Scientist: The target is a bacterial YgjP-like metallopeptidase domain-containing protein: MSKWKDKYEFKKEVVKYADKLDVTFKRISVRPMSRKWASCSTDGNLNFNDELIEMDKKLGRYVIVHELLHFHYPNHGKLWKSLMRAYLGDYEKLEKQLKSISCR

The starting nanobody, numbered sequentially along its chain, is: EVQLQASGGGLVQPGGSLRLSCAASGIIIEVSEFSWYRQAPGKQREVVATINSNGIQIYQDSVEGRFTISRDMAKNTVYLQMNSLKPEDTAVYFCNAEYKRGGSRRYWGQGTQVTVSS

This is the structural model for those sequences.
Amino acid sequence: MSKWKDKYEFKKEVVKYADKLDVTFKRISVRPMSRKWASCSTDGNLNFNDELIEMDKKLGRYVIVHELLHFHYPNHGKLWKSLMRAYLGDYEKLEKQLKSISCR
Amino acid sequence: EVQLQASGGGLVQPGGSLRLSCAASGIIIEVSEFSWYRQAPGKQREVVATINSNGIQIYQDSVEGRFTISRDMAKNTVYLQMNSLKPEDTAVYFCNAEYKRGGSRRYWGQGTQVTVSS
Repeated sequence: MSKWKDKYEFKKEVVKYADKLDVTFKRISVRPMSRKWASCSTDGNLNFNDELIEMDKKLGRYVIVHELLHFHYPNHGKLWKSLMRAYLGDYEKLEKQLKSISCR
Repeated sequence: EVQLQASGGGLVQPGGSLRLSCAASGIIIEVSEFSWYRQAPGKQREVVATINSNGIQIYQDSVEGRFTISRDMAKNTVYLQMNSLKPEDTAVYFCNAEYKRGGSRRYWGQGTQVTVSS
């Protein structure tokens, strides 16, 4: 099980995927959030729940890719699913794991 | 051929402000990722802020809300605006550029001293 070193490492991973997926925004925050793993504000600030930092990196990567792909693909259609699989492999297993974890 | 020239350091009282500049030559800032690092006496060098080629900004927690990284494309220069400075910000500050075309290349500037003392 590999863990994030800190929030900065997590933010760098977000930027890495954003570059690969041709997604842009203004900045990233990792902060306490209720009932969400991620969100994007209208001023271009991409937010991630700080609980992700304490989880296995694969779960964080799932949330990152999921959120970034919605910049281009608003629905979970075939292309979205194909890209999720290309970047994450068996992402459906990760989705189930994450749904079993309640964010507070 | 690539040169990064950092400047703007100095001595300032707590609560003060400084603006660091990193003038680049031999590299185009629009296609590079830039970071500011700092190294305090007796500590390891740490990243402070990064701006990627698309303008996405990320910050170390200890400076978020106080420091702002920015770029001036016309001057091929990257800035670090440091507000609400604290003694713990005292360090040598370095700029760093990464150009990812055809295999990543990373370039360092010389450091500039920032001292915050009461």

Colleague: Every structure and outcome here is a computational prediction, with no assay behind it.

Scientist: The first step changes the binder's glutamate 33 to threonine in CDR1 and isoleucine 56 to valine in CDR2. Glu33 forms a salt bridge with target Lys12, and Ile56 packs against target Phe25 and Ile28. Does binding improve?

Colleague: No, predicted binding declines sharply, and no reliable pose emerges. Losing the charge pair or shortening the hydrophobic side chain could be responsible.

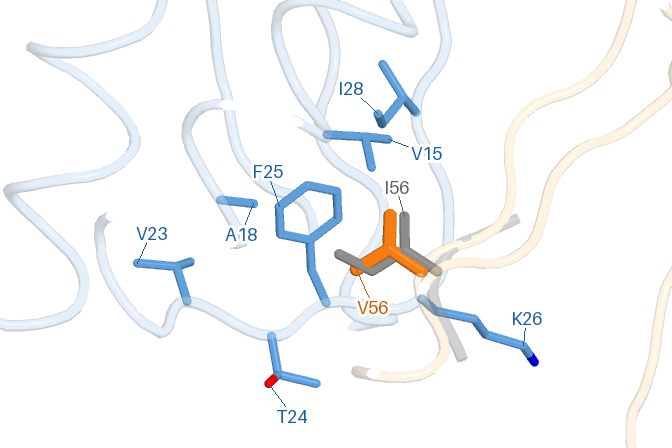
Isoleucine 56 to valine near target Phe25 and Ile28, with the old side chain gray, the new one orange and target residues blue. These views use one predicted model apiece and draw its polar contacts as dashes; a bond that most other predictions lack is treated as absent in the text.

Scientist: Evaluate isoleucine 56 to valine with glutamine 57 to leucine. Gln57, also in CDR2, hydrogen-bonds backbone to backbone with target Lys26.

Colleague: A much worse binder is predicted, again without a dependable pose. Leucine retains the backbone groups, so suspicion leans toward the shared valine.

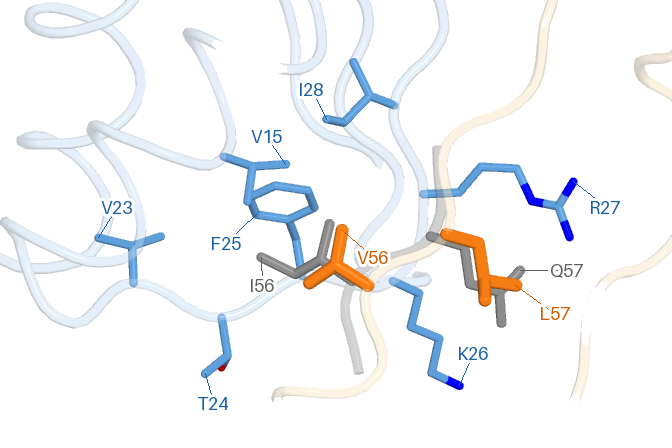
Isoleucine 56 to valine and glutamine 57 to leucine, near target Phe25, Lys26 and Ile28.

Scientist: What follows from isoleucine 56 to valine with asparagine 52 to leucine? Asn52, in CDR2, rests on target Val15 and hydrogen-bonds to Asp19.

Colleague: Predicted binding becomes far weaker, and the placement is uncertain. Leucine's side chain cannot make that hydrogen bond, which may add to any cost of valine.

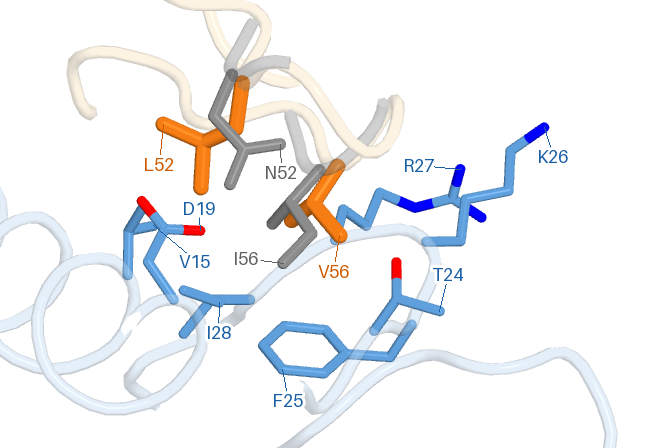
Isoleucine 56 to valine and asparagine 52 to leucine, laid onto the earlier pose near target Val15, Asp19 and Phe25.

Scientist: Is binding preserved, improved or reduced by isoleucine 56 to valine with glycine 55 to proline? Gly55, in CDR2, grazes target Lys26.

Colleague: Greatly reduced in the prediction, with no settled pose. Proline may distort the loop. Valine is common to all these losses, but never appears alone.

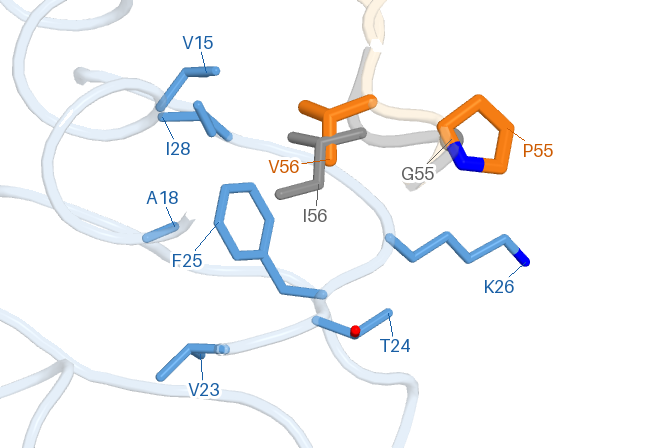
Isoleucine 56 to valine and glycine 55 to proline, near target Thr24, Phe25 and Lys26.

Scientist: Does asparagine 52 to glycine with glutamine 57 to threonine improve on the baseline, still the starting design? These positions contact target Val15, Asp19 and Lys26.

Colleague: No, predicted binding declines. Gly52 has no lasting contact, and Thr57 only brushes target Lys26 and Ile28. Binder Ile56 gains packing on target Val15, apparently too little to replace the lost hydrogen bonds.

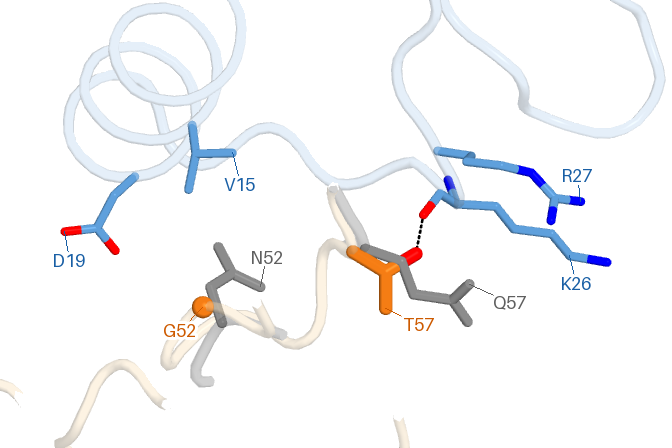
Glutamine 57 to threonine and asparagine 52 to glycine, near target Val15, Asp19 and Lys26.

Scientist: Evaluate asparagine 52 to serine with isoleucine 58 to glutamate. Ile58, in CDR2, packs against target Tyr8, Lys11, Lys12 and Ile28.

Colleague: A far worse binder is predicted, with no trustworthy pose. Despite the nearby lysines, this spot probably needs hydrophobic packing, though serine may contribute to the loss.

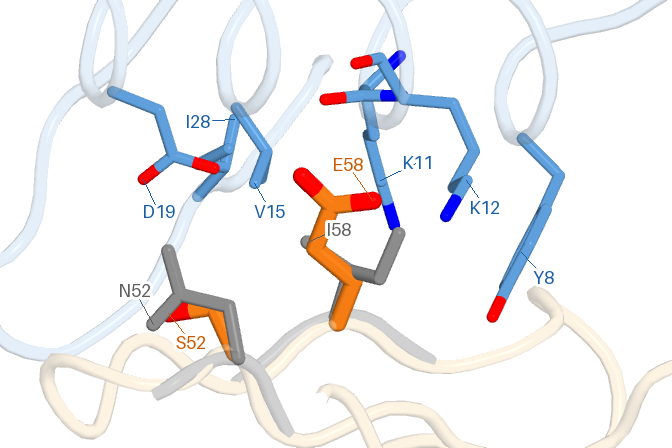
Isoleucine 58 to glutamate and asparagine 52 to serine, laid onto the earlier pose near target Tyr8, Lys11, Lys12 and Asp19.

Scientist: What does glutamate 33 to threonine do alongside glutamine 57 to lysine? The originals bond to target Lys12 and Lys26.

Colleague: Modelled binding becomes much weaker. Thr33 merely skims target Asp19, and Lys57 holds no contact. Binder Tyr59 and Asp61 also lose bonds to target Lys11 and Lys7, suggesting a wider loosening.

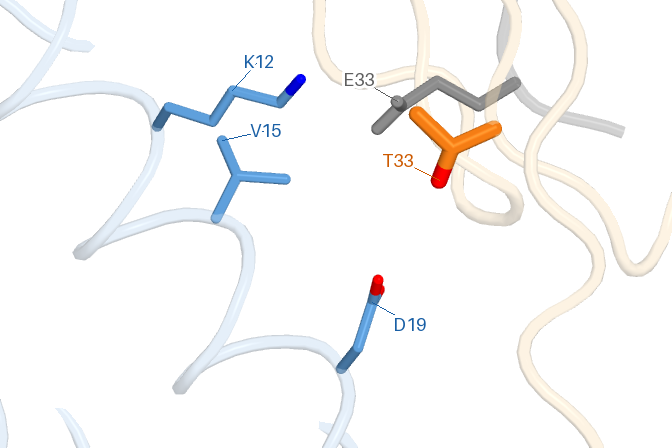
Glutamate 33 to threonine, near target Lys12, Val15 and Asp19.

Scientist: How does binding fare with phenylalanine 34 to asparagine in CDR1 and asparagine 54 to arginine in CDR2? Phe34 has no regular contact, and Asn54 lightly touches target Asp19 and Thr24.

Colleague: It is preserved in the prediction, so the baseline stays. Arg54 forms salt bridges with target Asp19 and Asp22, while Asn34 adds no contact. Binder Thr50 and Asn52 each give up hydrogen bonding, perhaps cancelling the gain.

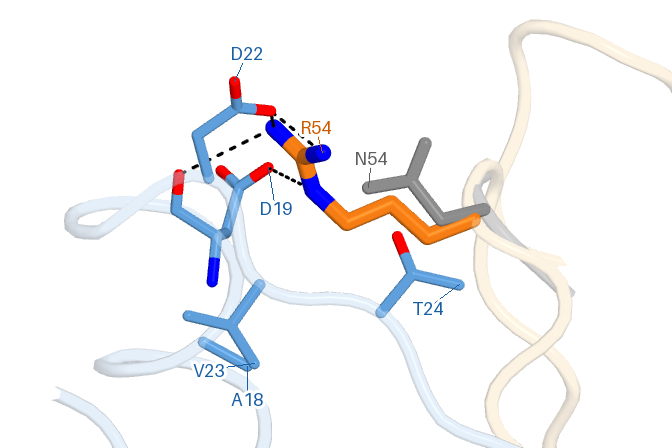
Asparagine 54 to arginine, near target Asp19 and Asp22.

Scientist: Does glutamine 57 to threonine with serine 104 to aspartate improve binding? Gln57 bonds to target Lys26, while Ser104, in CDR3, has no stable contact.

Colleague: No, computed binding declines. Asp104 finds no partner, and Thr57 again loses the backbone bond. Its branched side chain may sit poorly beside the target's strand.

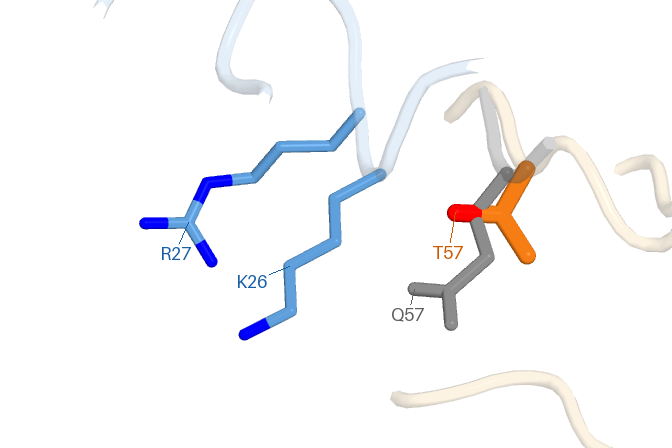
Glutamine 57 to threonine, near target Lys26 and Arg27.

Scientist: Evaluate threonine 50 to serine with isoleucine 56 to phenylalanine. Thr50, in CDR2, hydrogen-bonds to target Tyr8 through backbone and side chain; Ile56 lies on target Phe25 and Ile28.

Colleague: A worse binder is predicted. Serine keeps the bonds, and Phe56 reaches target Val15, Asp19, Thr24 and Phe25. However, binder Gln57 and Ile58 lose hold of target Lys26 and Ile28, so the ring may displace its neighbours.

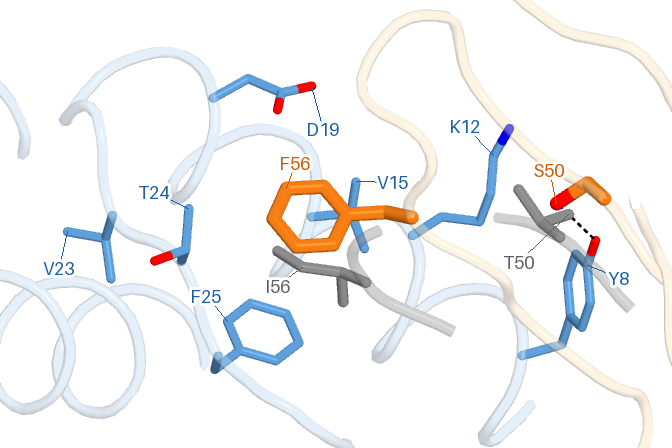
Isoleucine 56 to phenylalanine and threonine 50 to serine, near target Tyr8, Val15 and Phe25.

Scientist: What comes of asparagine 52 to glycine with serine 53 to arginine? Asn52 contacts target Val15 and Asp19; Ser53, beside it in CDR2, has no consistent partner.

Colleague: Predicted binding becomes stronger, making this the baseline. Arg53 forms a salt bridge with target Asp19, Gly52 grazes target Val15, and binder Ile56 also packs there. Glycine featured in an earlier loss, so it may work here because arginine takes over the aspartate.

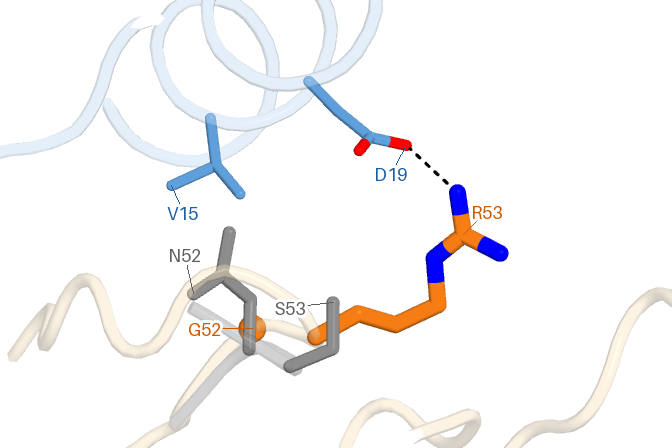
Asparagine 52 to glycine and serine 53 to arginine, near target Val15 and Asp19.

Scientist: Is binding preserved after threonine 50 to isoleucine and glycine 52 to leucine? Thr50 bonds to target Tyr8, and Gly52 just reaches Val15.

Colleague: It is sharply reduced in the prediction, leaving no credible pose. Isoleucine lacks the hydroxyl, and leucine may crowd the target's helix.

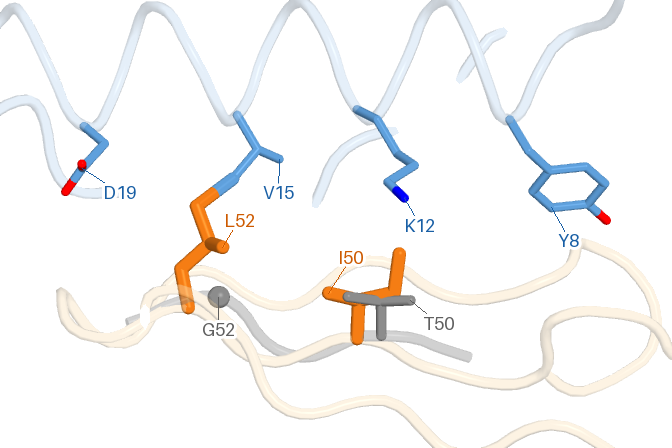
Threonine 50 to isoleucine and glycine 52 to leucine, near target Tyr8 and Val15.

Scientist: Does asparagine 54 to leucine with arginine 105 to alanine improve binding? Asn54's backbone now bonds to target Thr24; Arg105, in CDR3, has no steady partner.

Colleague: No, predicted binding is on a par, and neither is kept. Leu54 packs along target Asp22, Val23 and Thr24 and bonds to Asp19 through its backbone, while Ala105 adds no contact. Losing binder Arg53's salt bridge and Gln57's backbone bonds may offset that.

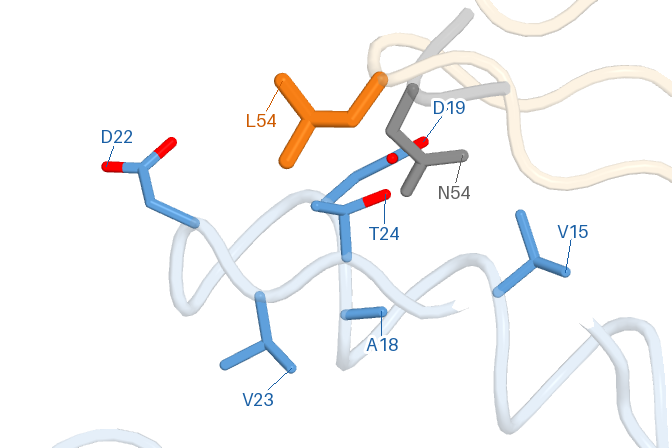
Asparagine 54 to leucine, near target Asp19, Asp22, Val23 and Thr24.

Scientist: Evaluate asparagine 54 to leucine with glutamate 33 to leucine. The originals bond to target Thr24 and Lys12, respectively.

Colleague: A better binder is predicted, and both carry forward. Leu33 packs on target Lys12, Val15 and Lys16, and Leu54 on Asp22 and Thr24. Binder Arg53 gains a salt bridge to target Asp22. Leucine may cover the helix in a way threonine cannot. Glu33's salt bridge and Gln57's backbone bonds disappear, so both seem dispensable here.

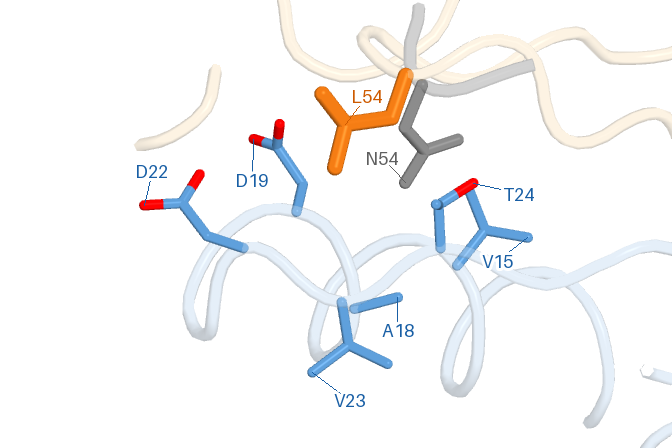
Asparagine 54 to leucine, near target Asp19, Asp22 and Thr24.

Scientist: What is the consequence of serine 32 to lysine with isoleucine 56 to proline? Ser32, in CDR1, hydrogen-bonds to target Asp19; Ile56 covers target Val15, Phe25 and Ile28.

Colleague: Expected binding becomes weaker. Lys32 hardly reaches the aspartate, and Pro56 retains only target Phe25. The lost bond and smaller hydrophobic footprint could each matter.

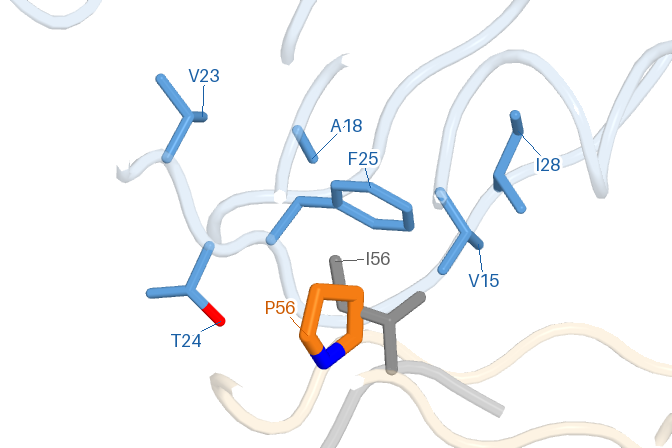
Isoleucine 56 to proline, near target Val15, Phe25 and Ile28.

Scientist: How does binding fare with leucine 54 to alanine and isoleucine 58 to methionine? Leu54 packs on target Asp22 and Thr24. Ile58 packs on target Tyr8, Lys11, Lys12 and Val15, with a backbone bond to Tyr8.

Colleague: It is greatly reduced in the prediction. Met58 keeps the packing but loses that bond. Ala54 trades packing for a backbone bond to target Thr24, and binder Arg53 loosens on target Asp19. Gln57's backbone bonds return, so snug packing may matter more than they do.

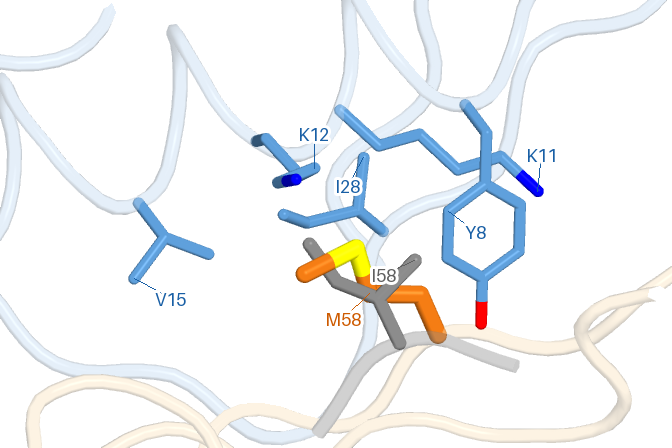
Isoleucine 58 to methionine, near target Tyr8, Lys11, Lys12 and Val15.

Scientist: Does serine 32 to valine with threonine 50 to asparagine improve binding? The originals hydrogen-bond to target Asp19 and Tyr8.

Colleague: No, modelled binding declines. Val32 loses contact, and Asn50 keeps its side-chain bond to target Tyr8 but not the backbone one. Binder Arg53 also loses its salt bridge to target Asp22. The small hydroxyl side chains probably fit better.

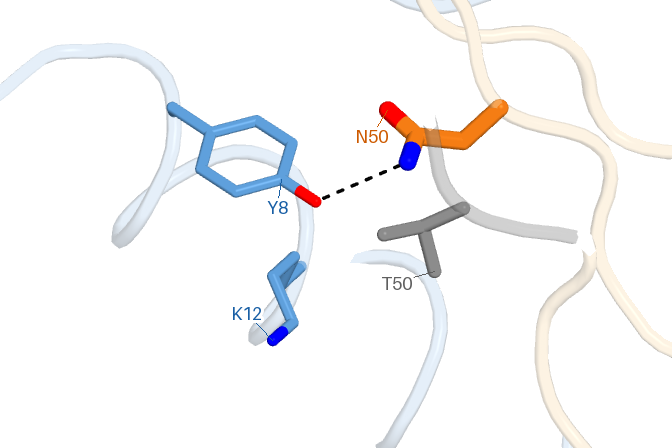
Threonine 50 to asparagine, near target Tyr8 and Lys12.

Scientist: Evaluate valine 31 to glutamate in CDR1 with arginine 106 to glutamate in CDR3. Val31 has no persistent contact, and Arg106 sits near target Lys12, a like charge.

Colleague: A better binder is predicted, and it becomes the baseline. Neither glutamate makes a lasting contact, and binder Leu33 loses packing on target Val15 and Lys16. Relief of repulsion near the lysine-rich helix is plausible, but neither substitution is tested alone.

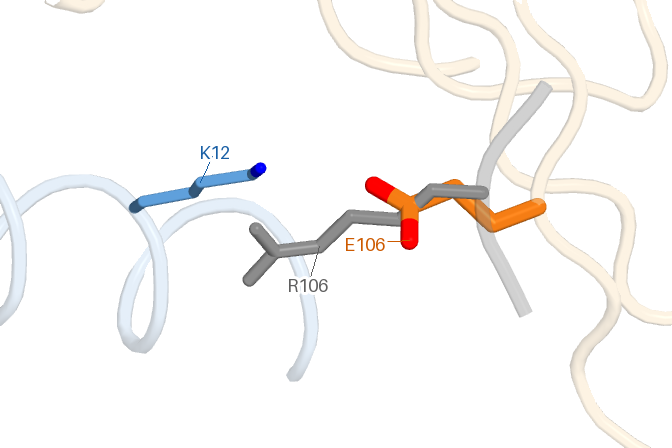
Arginine 106 to glutamate, near target Lys12.

Scientist: What results from threonine 50 to aspartate with glycine 52 to leucine? Thr50 bonds to target Tyr8, and Gly52 brushes Val15 and Asp19.

Colleague: Predicted binding becomes far weaker, with no convincing pose. Burying a charge beside the tyrosine may be costly, and leucine at 52 again may not fit.

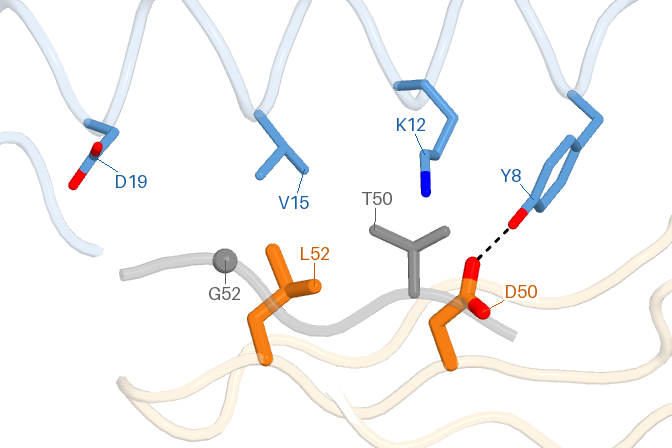
Threonine 50 to aspartate and glycine 52 to leucine, near target Tyr8, Val15 and Asp19.

Scientist: Which design is best overall?

Colleague: The one carrying Glu31, Leu33, Gly52, Arg53, Leu54 and Glu106. It has a confidently modelled interface and is predicted to bind far better than the start: EVQLQASGGGLVQPGGSLRLSCAASGIIIEESLFSWYRQAPGKQREVVATIGRLGIQIYQDSVEGRFTISRDMAKNTVYLQMNSLKPEDTAVYFCNAEYKRGGSREYWGQGTQVTVSS

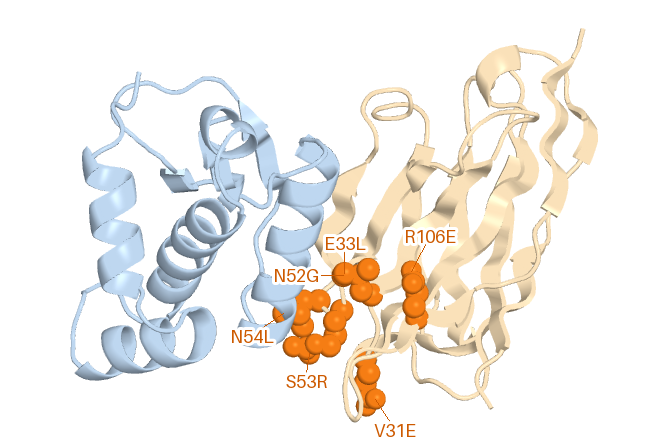
The final complex, with the target pale blue, the binder pale orange and side chains that differ from the start as orange spheres.

Scientist: What does this target want from a binder?

Colleague: The predictions favor hydrophobic CDR2 side chains against its helix and adjoining loop: binder Ile58 on target Tyr8, Lys11, Lys12 and Val15, Ile56 on Val15 and Phe25, and Leu54 on Asp22 and Val23. Target Tyr8 also takes hydrogen bonds from binder Thr50 and packing from framework Val47 and Gln60.

They also favor matched charges. Binder Arg53, next to a small Gly52, engages target Asp19 and Asp22. Binder Glu98 pairs with target Lys12 and Lys16, and framework Tyr37 hydrogen-bonds to that same Lys12.

With the caveat that substitutions come in pairs, the predictions argue against replacing binder Thr50, Ile56 or Ile58, and against leucine at 52, threonine at 33 or 57, losing Ser32, or positive charge beside the target's lysines.